The target is a SHOCT domain-containing protein from Archaea.

Target sequence: MSEEMLKTVKNMLASGKGDTKRLREIMITIKEGEPILMSDYKYIESLTSQETDSQLQEKADSPRSPALHVKDESLEILRIRLAEGHITIDEFRELKKALTDE

Starting minibinder sequence: SRRARRSMMLNVIKIAKSYLKRLRQNLRQVGDDIEVLEIIIAGAANFIEFAEEKYEKFKEFPEADYLLRARDEAKRIRKKLKKKLKKAEAQ

Every structure and binding outcome here was computed, not measured.

## Round 1: N11Y

The binder's N11, on helix 1, only grazed target M5. The predicted consequence of N11Y for complex formation was a gain, making this the running best. The tyrosine lay against target S2, M5, P35 and I36 and hydrogen-bonded to the backbone of E34 and I36. Its ring probably filled space that asparagine left open.

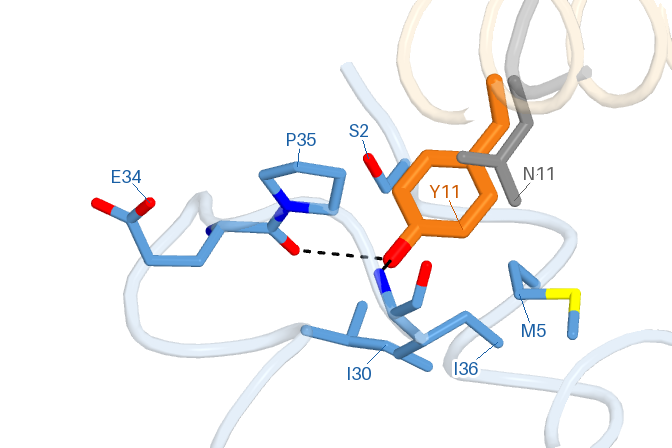
N11Y near target S2, M5 and I36, with the old side chain gray, the new one orange and target residues blue. Each close-up shows one of several predicted models, with close polar atoms joined by dashes; some don't hold up in repeat predictions, and the text doesn't count them.

## Round 2: R22Q and K54Q

On helix 1, R22 hydrogen-bonded to the backbone of target G85, while K54 on helix 2 touched target Y41 and formed a salt bridge with E45. Carrying R22Q and K54Q, the binder was predicted to attach more firmly, and both were kept. Q22 still rested on target G85, Q54 hydrogen-bonded to target E45, and binder E53 paired with target K42. Trimming the binder's positive charge may have helped, though neither replacement was tested alone.

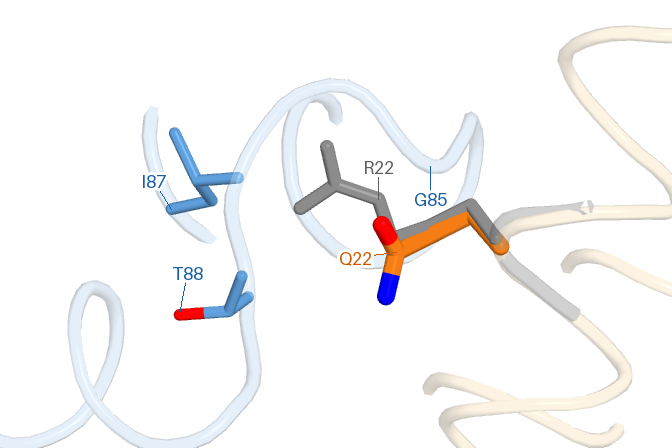
R22Q beside target G85, I87 and T88.

## Round 3: Y11E and S18R

Binder Y11 held the target backbone at E34 and I36, and S18 touched target P35. Following Y11E and S18R, the modelled complex was less stable, so both were dropped. R18 gained a hydrogen bond to target P35, but E11 made neither of tyrosine's backbone bonds, a likely cost.

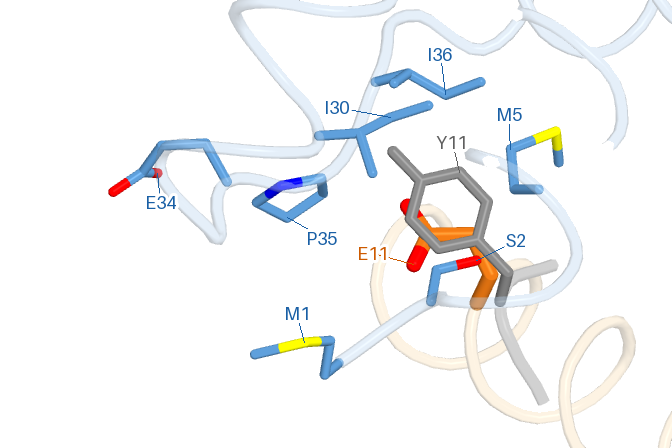
Y11E near target S2, M5, E34 and I36.

## Round 4: Y11K and I39T

Y11 sat against target S2, M5 and I36, while I39 on helix 2 nestled among target R79, L82, A83 and F92. With Y11K and I39T in place, predicted engagement was far worse than for the running best. K11 hardly reached the target, and T39 lost target F92. Two hydrophobic contact areas probably suffered at once.

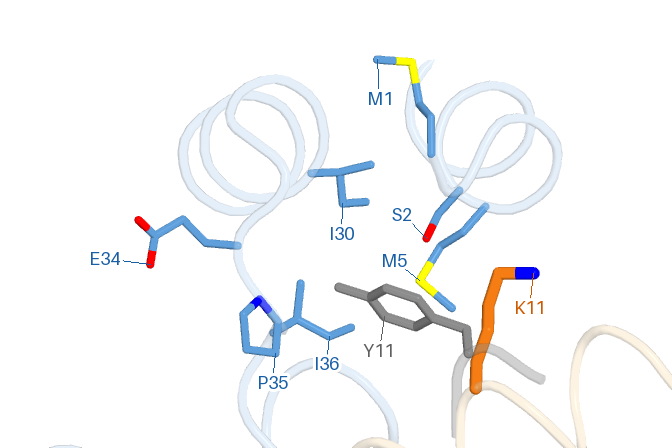
Y11K near target S2, M5, E34 and I36.

## Round 5: Q29R and E35N

Binder Q29 brushed target I89, and E35 touched target F92 and formed salt bridges with R79 and K96. Q29R and E35N yielded a binder predicted to be about equivalent to the running best, and were not kept. N35 made no lasting contact, while R29 paired with target D90. Either the old bridges mattered little or the new one compensated.

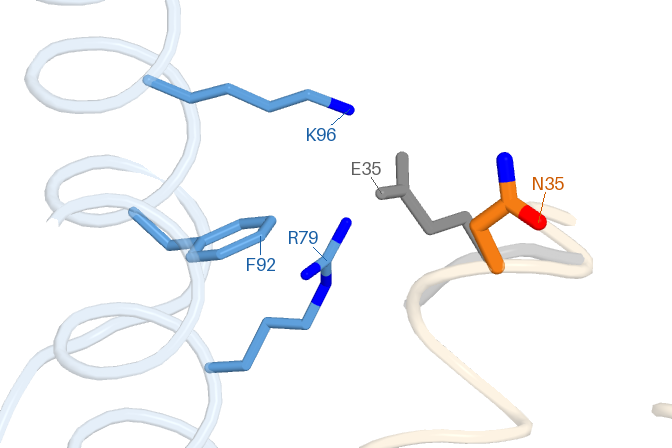
E35N with target R79, F92 and K96.

## Round 6: E35P and I39T

Binder E35 and I39, a helical turn apart, both touched target R79 and F92. For E35P with I39T, the computed result was a large loss in complex formation. P35 had no stable contact, and T39 again missed target F92. Both designs containing the smaller, more polar threonine fared very poorly, which casts suspicion on it without isolating it.

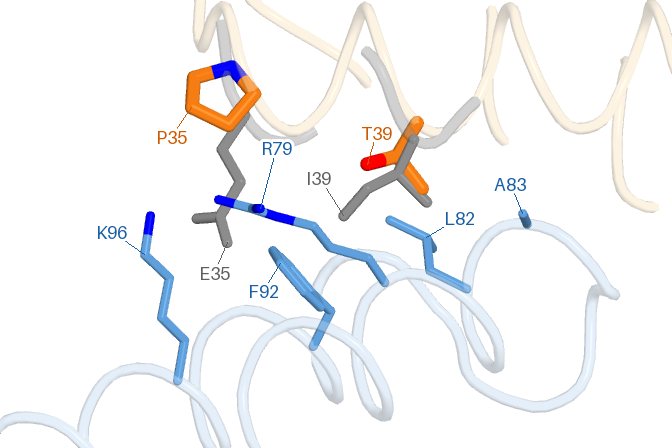
I39T and E35P with target R79, L82, A83, F92 and K96.

## Round 7: L10W and I39E

Binder L10 skimmed target M1, while I39 covered the patch around target L82 and F92. Carrying L10W and I39E, the binder was expected to hold less firmly. W10 found no consistent partner. E39 formed a salt bridge with target R79 but gave up L82, A83 and F92, suggesting that a charge pair could not replace hydrophobic packing here.

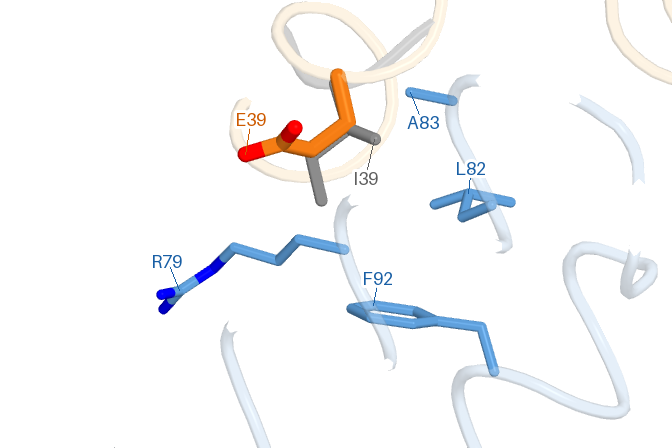
I39E with target R79, L82, A83 and F92.

## Round 8: S7L and Y19F

On helix 1, S7 hydrogen-bonded to the backbone of target M1, and Y19 lay against target M38 and E84. Following S7L and Y19F, the predicted complex was about equally stable, and neither was retained. L7 touched target M1 and E4. F19 kept tyrosine's partners, so the hydroxyl seemed dispensable.

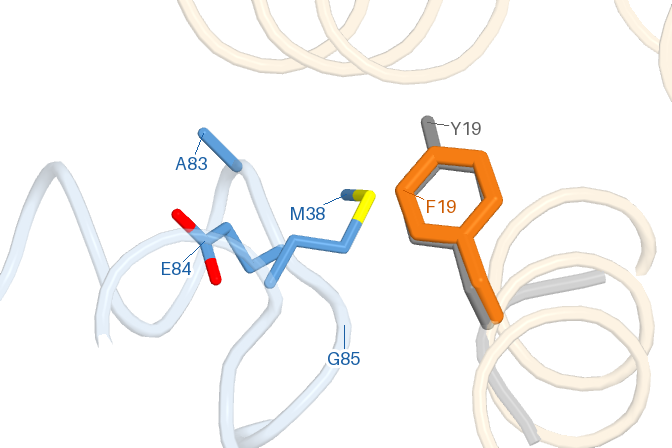
Y19F beside target M38 and E84.

## Round 9: E35M and V36K

Early in helix 2, E35 bridged target R79 and K96, and V36 sat against target I89 and F92. With E35M and V36K in place, the target was engaged far worse in the prediction. Neither new residue held a contact, and binder D33 lost its bridge to target R93. Since losing E35 was tolerated in round 5, placing lysine against a hydrophobic patch was the likelier problem.

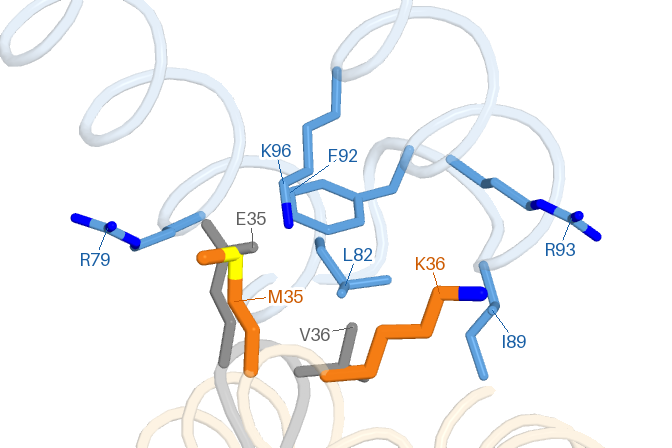
V36K and E35M with target R79, I89, F92 and K96.

## Round 10: K86A

K86, on the binder's third helix, had no regular contact with the target. K86A yielded a design computed to roughly match the running best, which stayed unchanged. Alanine made no contact either, as expected for a position away from the interface.

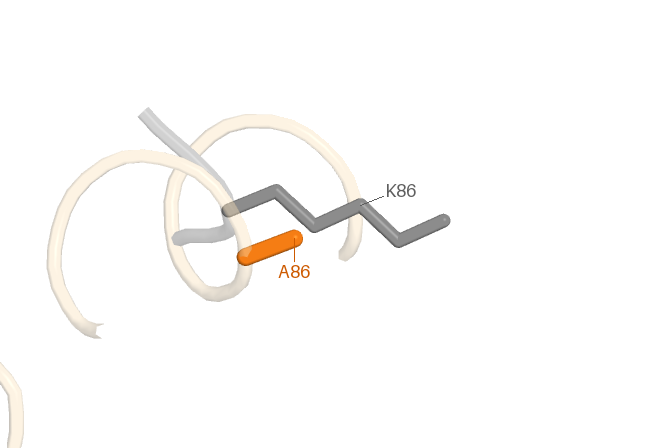
K86A, with no target residue close enough to draw.

## Round 11: F47L and F50Q

On helix 2, F47 and F50 both pressed against target M38, with F50 also reaching target Y41 and K42. The predicted effect of F47L and F50Q on complex formation was a loss. L47 only grazed target M38, and Q50 lost target Y41. The two rings probably covered this surface better than their smaller replacements.

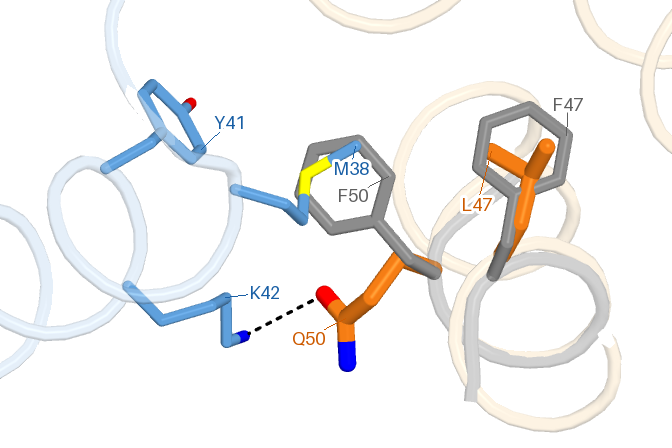
F50Q and F47L with target M38, Y41 and K42.

## Round 12: I15Q

I15, midway along helix 1, leaned on target Y41. Carrying I15Q, the binder was predicted to attach far less firmly. Q15 instead touched target P35 and hydrogen-bonded to the backbone of I36, while binder Y11 and K14 lost their bonds to the target backbone. The polar side chain apparently both sacrificed a hydrophobic contact and disturbed its neighbors.

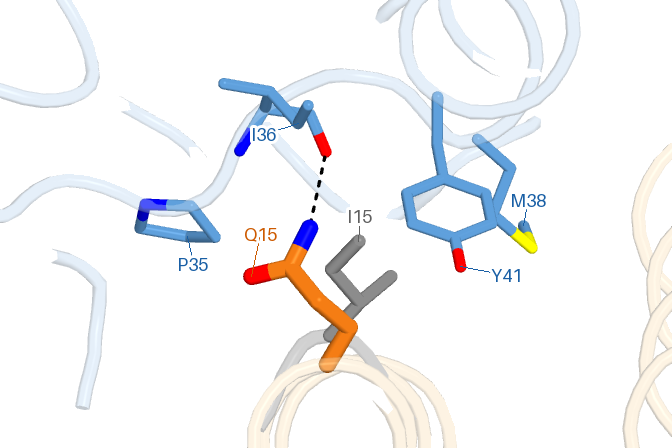
I15Q among target P35, I36, M38 and Y41.

## Round 13: I15R and N26E

Binder I15 met target Y41, and N26 met target I89. Following I15R and N26E, the modelled complex was far less stable. E26 kept its partner, but R15 left target Y41 for P35 and H86, hydrogen-bonding to the latter. Together with round 12, this suggested that position 15 needs a nonpolar side chain, although N26E may have contributed.

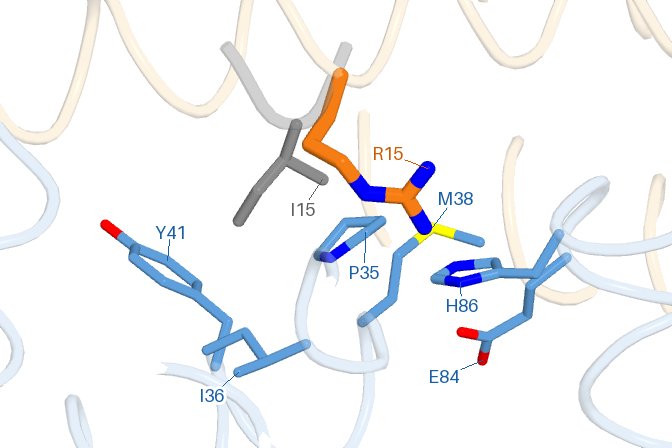
I15R near target P35, Y41 and H86.

## Round 14: M8T

M8, early in helix 1, rested on target E4 and M5. With M8T in place, predicted engagement was about as good as for the running best, and methionine stayed. T8 touched target Y41 instead, perhaps an even trade.

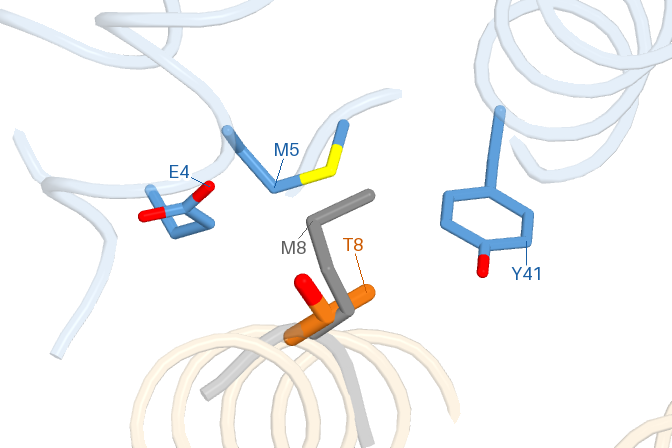
M8T with target E4, M5 and Y41.

## Round 15: D33N and F58D

D33, in a binder loop, formed a salt bridge with target R93, while F58 brushed target Y41. D33N and F58D yielded about the same predicted binding and were not carried forward. Neither new residue made a lasting contact, suggesting that the bridge contributed little.

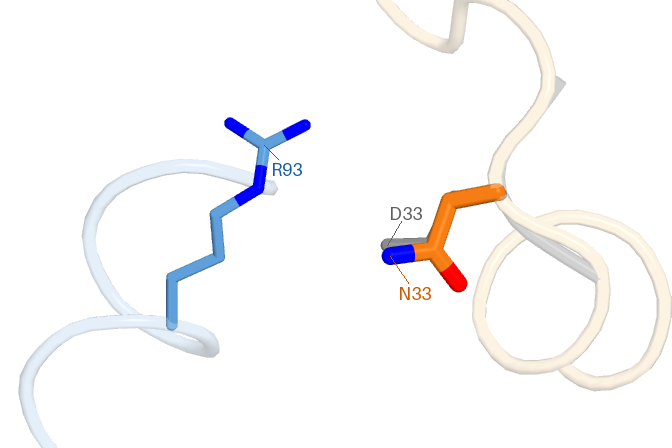
D33N beside target R93.

## Round 16: L10Y

Binder L10 made only glancing contact with target M1. L10Y made no real difference to computed complex formation and was set aside. Like tryptophan earlier, tyrosine found no regular partner, so this position probably lies outside the binding face.

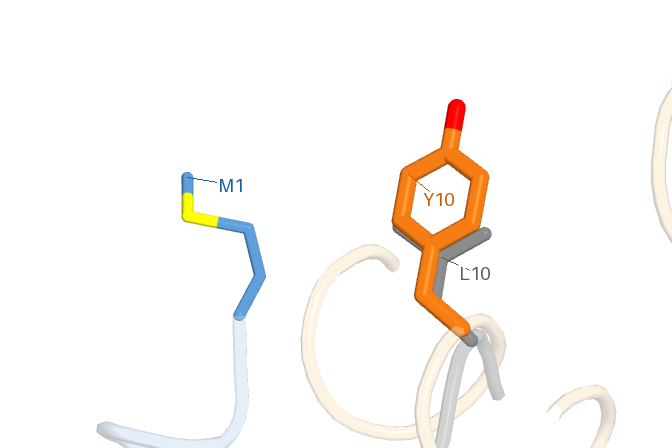
L10Y near target M1.

## Round 17: M8V and V36I

Binder M8 touched target E4 and M5, and V36 touched target I89 and F92. Carrying M8V and V36I, the binder was expected to attach about as firmly, and neither was adopted. Both kept their partners, with V8 adding target Y41 and I36 adding target R93, which lost its bridge to binder D33. Staying hydrophobic probably preserved the fit.

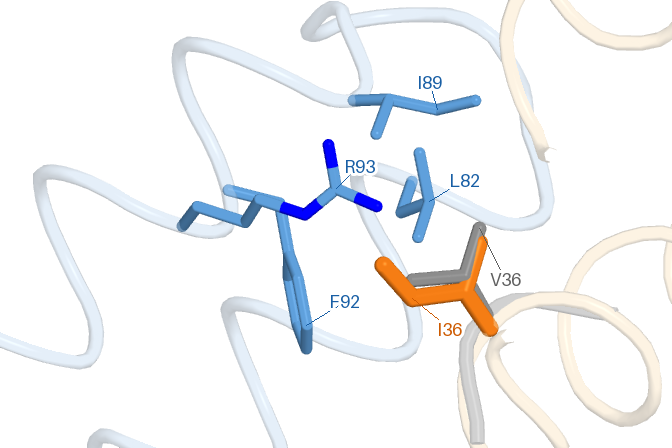
V36I with target L82, I89, F92 and R93.

## Round 18: V12P and Q54F

Binder V12 and Q54 both touched target Y41, and Q54 hydrogen-bonded to target E45. Following V12P and Q54F, the predicted complex was far less stable. P12 still met target Y41, and F54 lay against target Y41, K42 and E45 without the hydrogen bond. These contacts hardly explain so large a loss, but proline may have distorted helix 1.

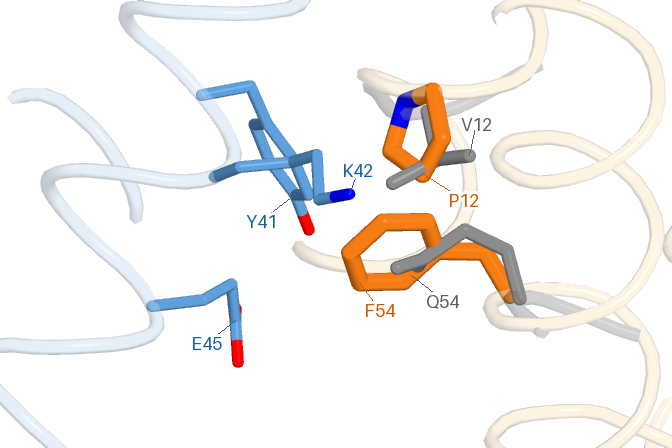
Q54F and V12P with target Y41, K42 and E45.

## Round 19: A4I and M8F

Binder A4 touched target E4, and M8 touched target E4 and M5. With A4I and M8F in place, the target was engaged better in the prediction than by the running best, and both were kept. I4 and F8 had the same partners as before, while binder Y11 gained target Y41. The bulkier side chains may have fitted more snugly, though neither can be credited alone.

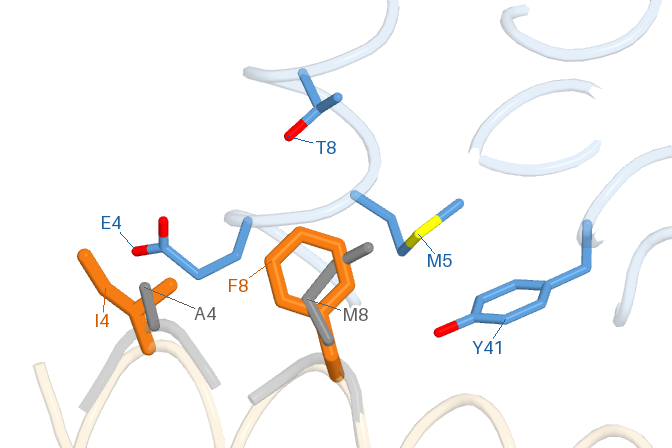
M8F and A4I with target E4, M5, T8 and Y41.

## What this target wants

The best design came from round 19 and carried A4I, M8F, N11Y, R22Q and K54Q. It was predicted to bind far better than the starting design, with a confidently modelled interface.

Final sequence: SRRIRRSFMLYVIKIAKSYLKQLRQNLRQVGDDIEVLEIIIAGAANFIEFAEEQYEKFKEFPEADYLLRARDEAKRIRKKLKKKLKKAEAQ

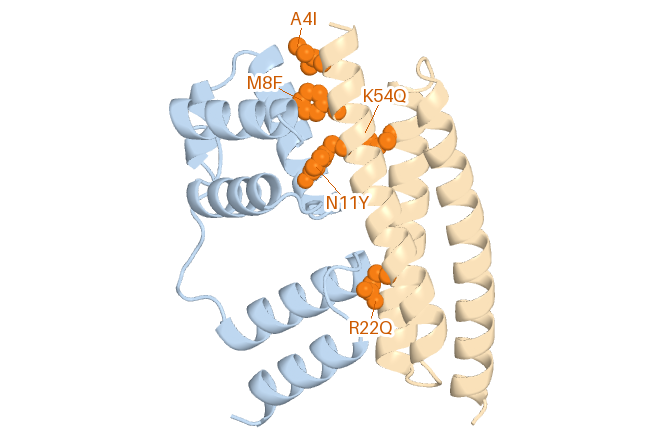
The final complex, with the target pale blue, the binder pale orange and side chains that differ from the start as orange spheres.

The predictions favor a largely hydrophobic face spread over two binder helices. On helix 1, that means tyrosine at 11 to pack against the target and bond to its backbone at E34 and I36, plus nonpolar residues at 12 and 15 against target Y41. Larger hydrophobic residues at binder positions 4 and 8 were favored as a pair, as were glutamines at 22 and 54.

On helix 2, the predictions favor valine or isoleucine at 36 and isoleucine at 39 for the patch formed by target L82, I89 and F92, with aromatic rings at 47 and 50 over target M38. The salt bridges from binder D33 and E35 looked more negotiable, and positions 10 and 86 offered nothing in the replacements tried. The changes to avoid, several seen only in pairs, are charged residues at 11, polar or charged ones at 15, 36 and 39, loss of the rings at 47 and 50, and proline within the binding helices.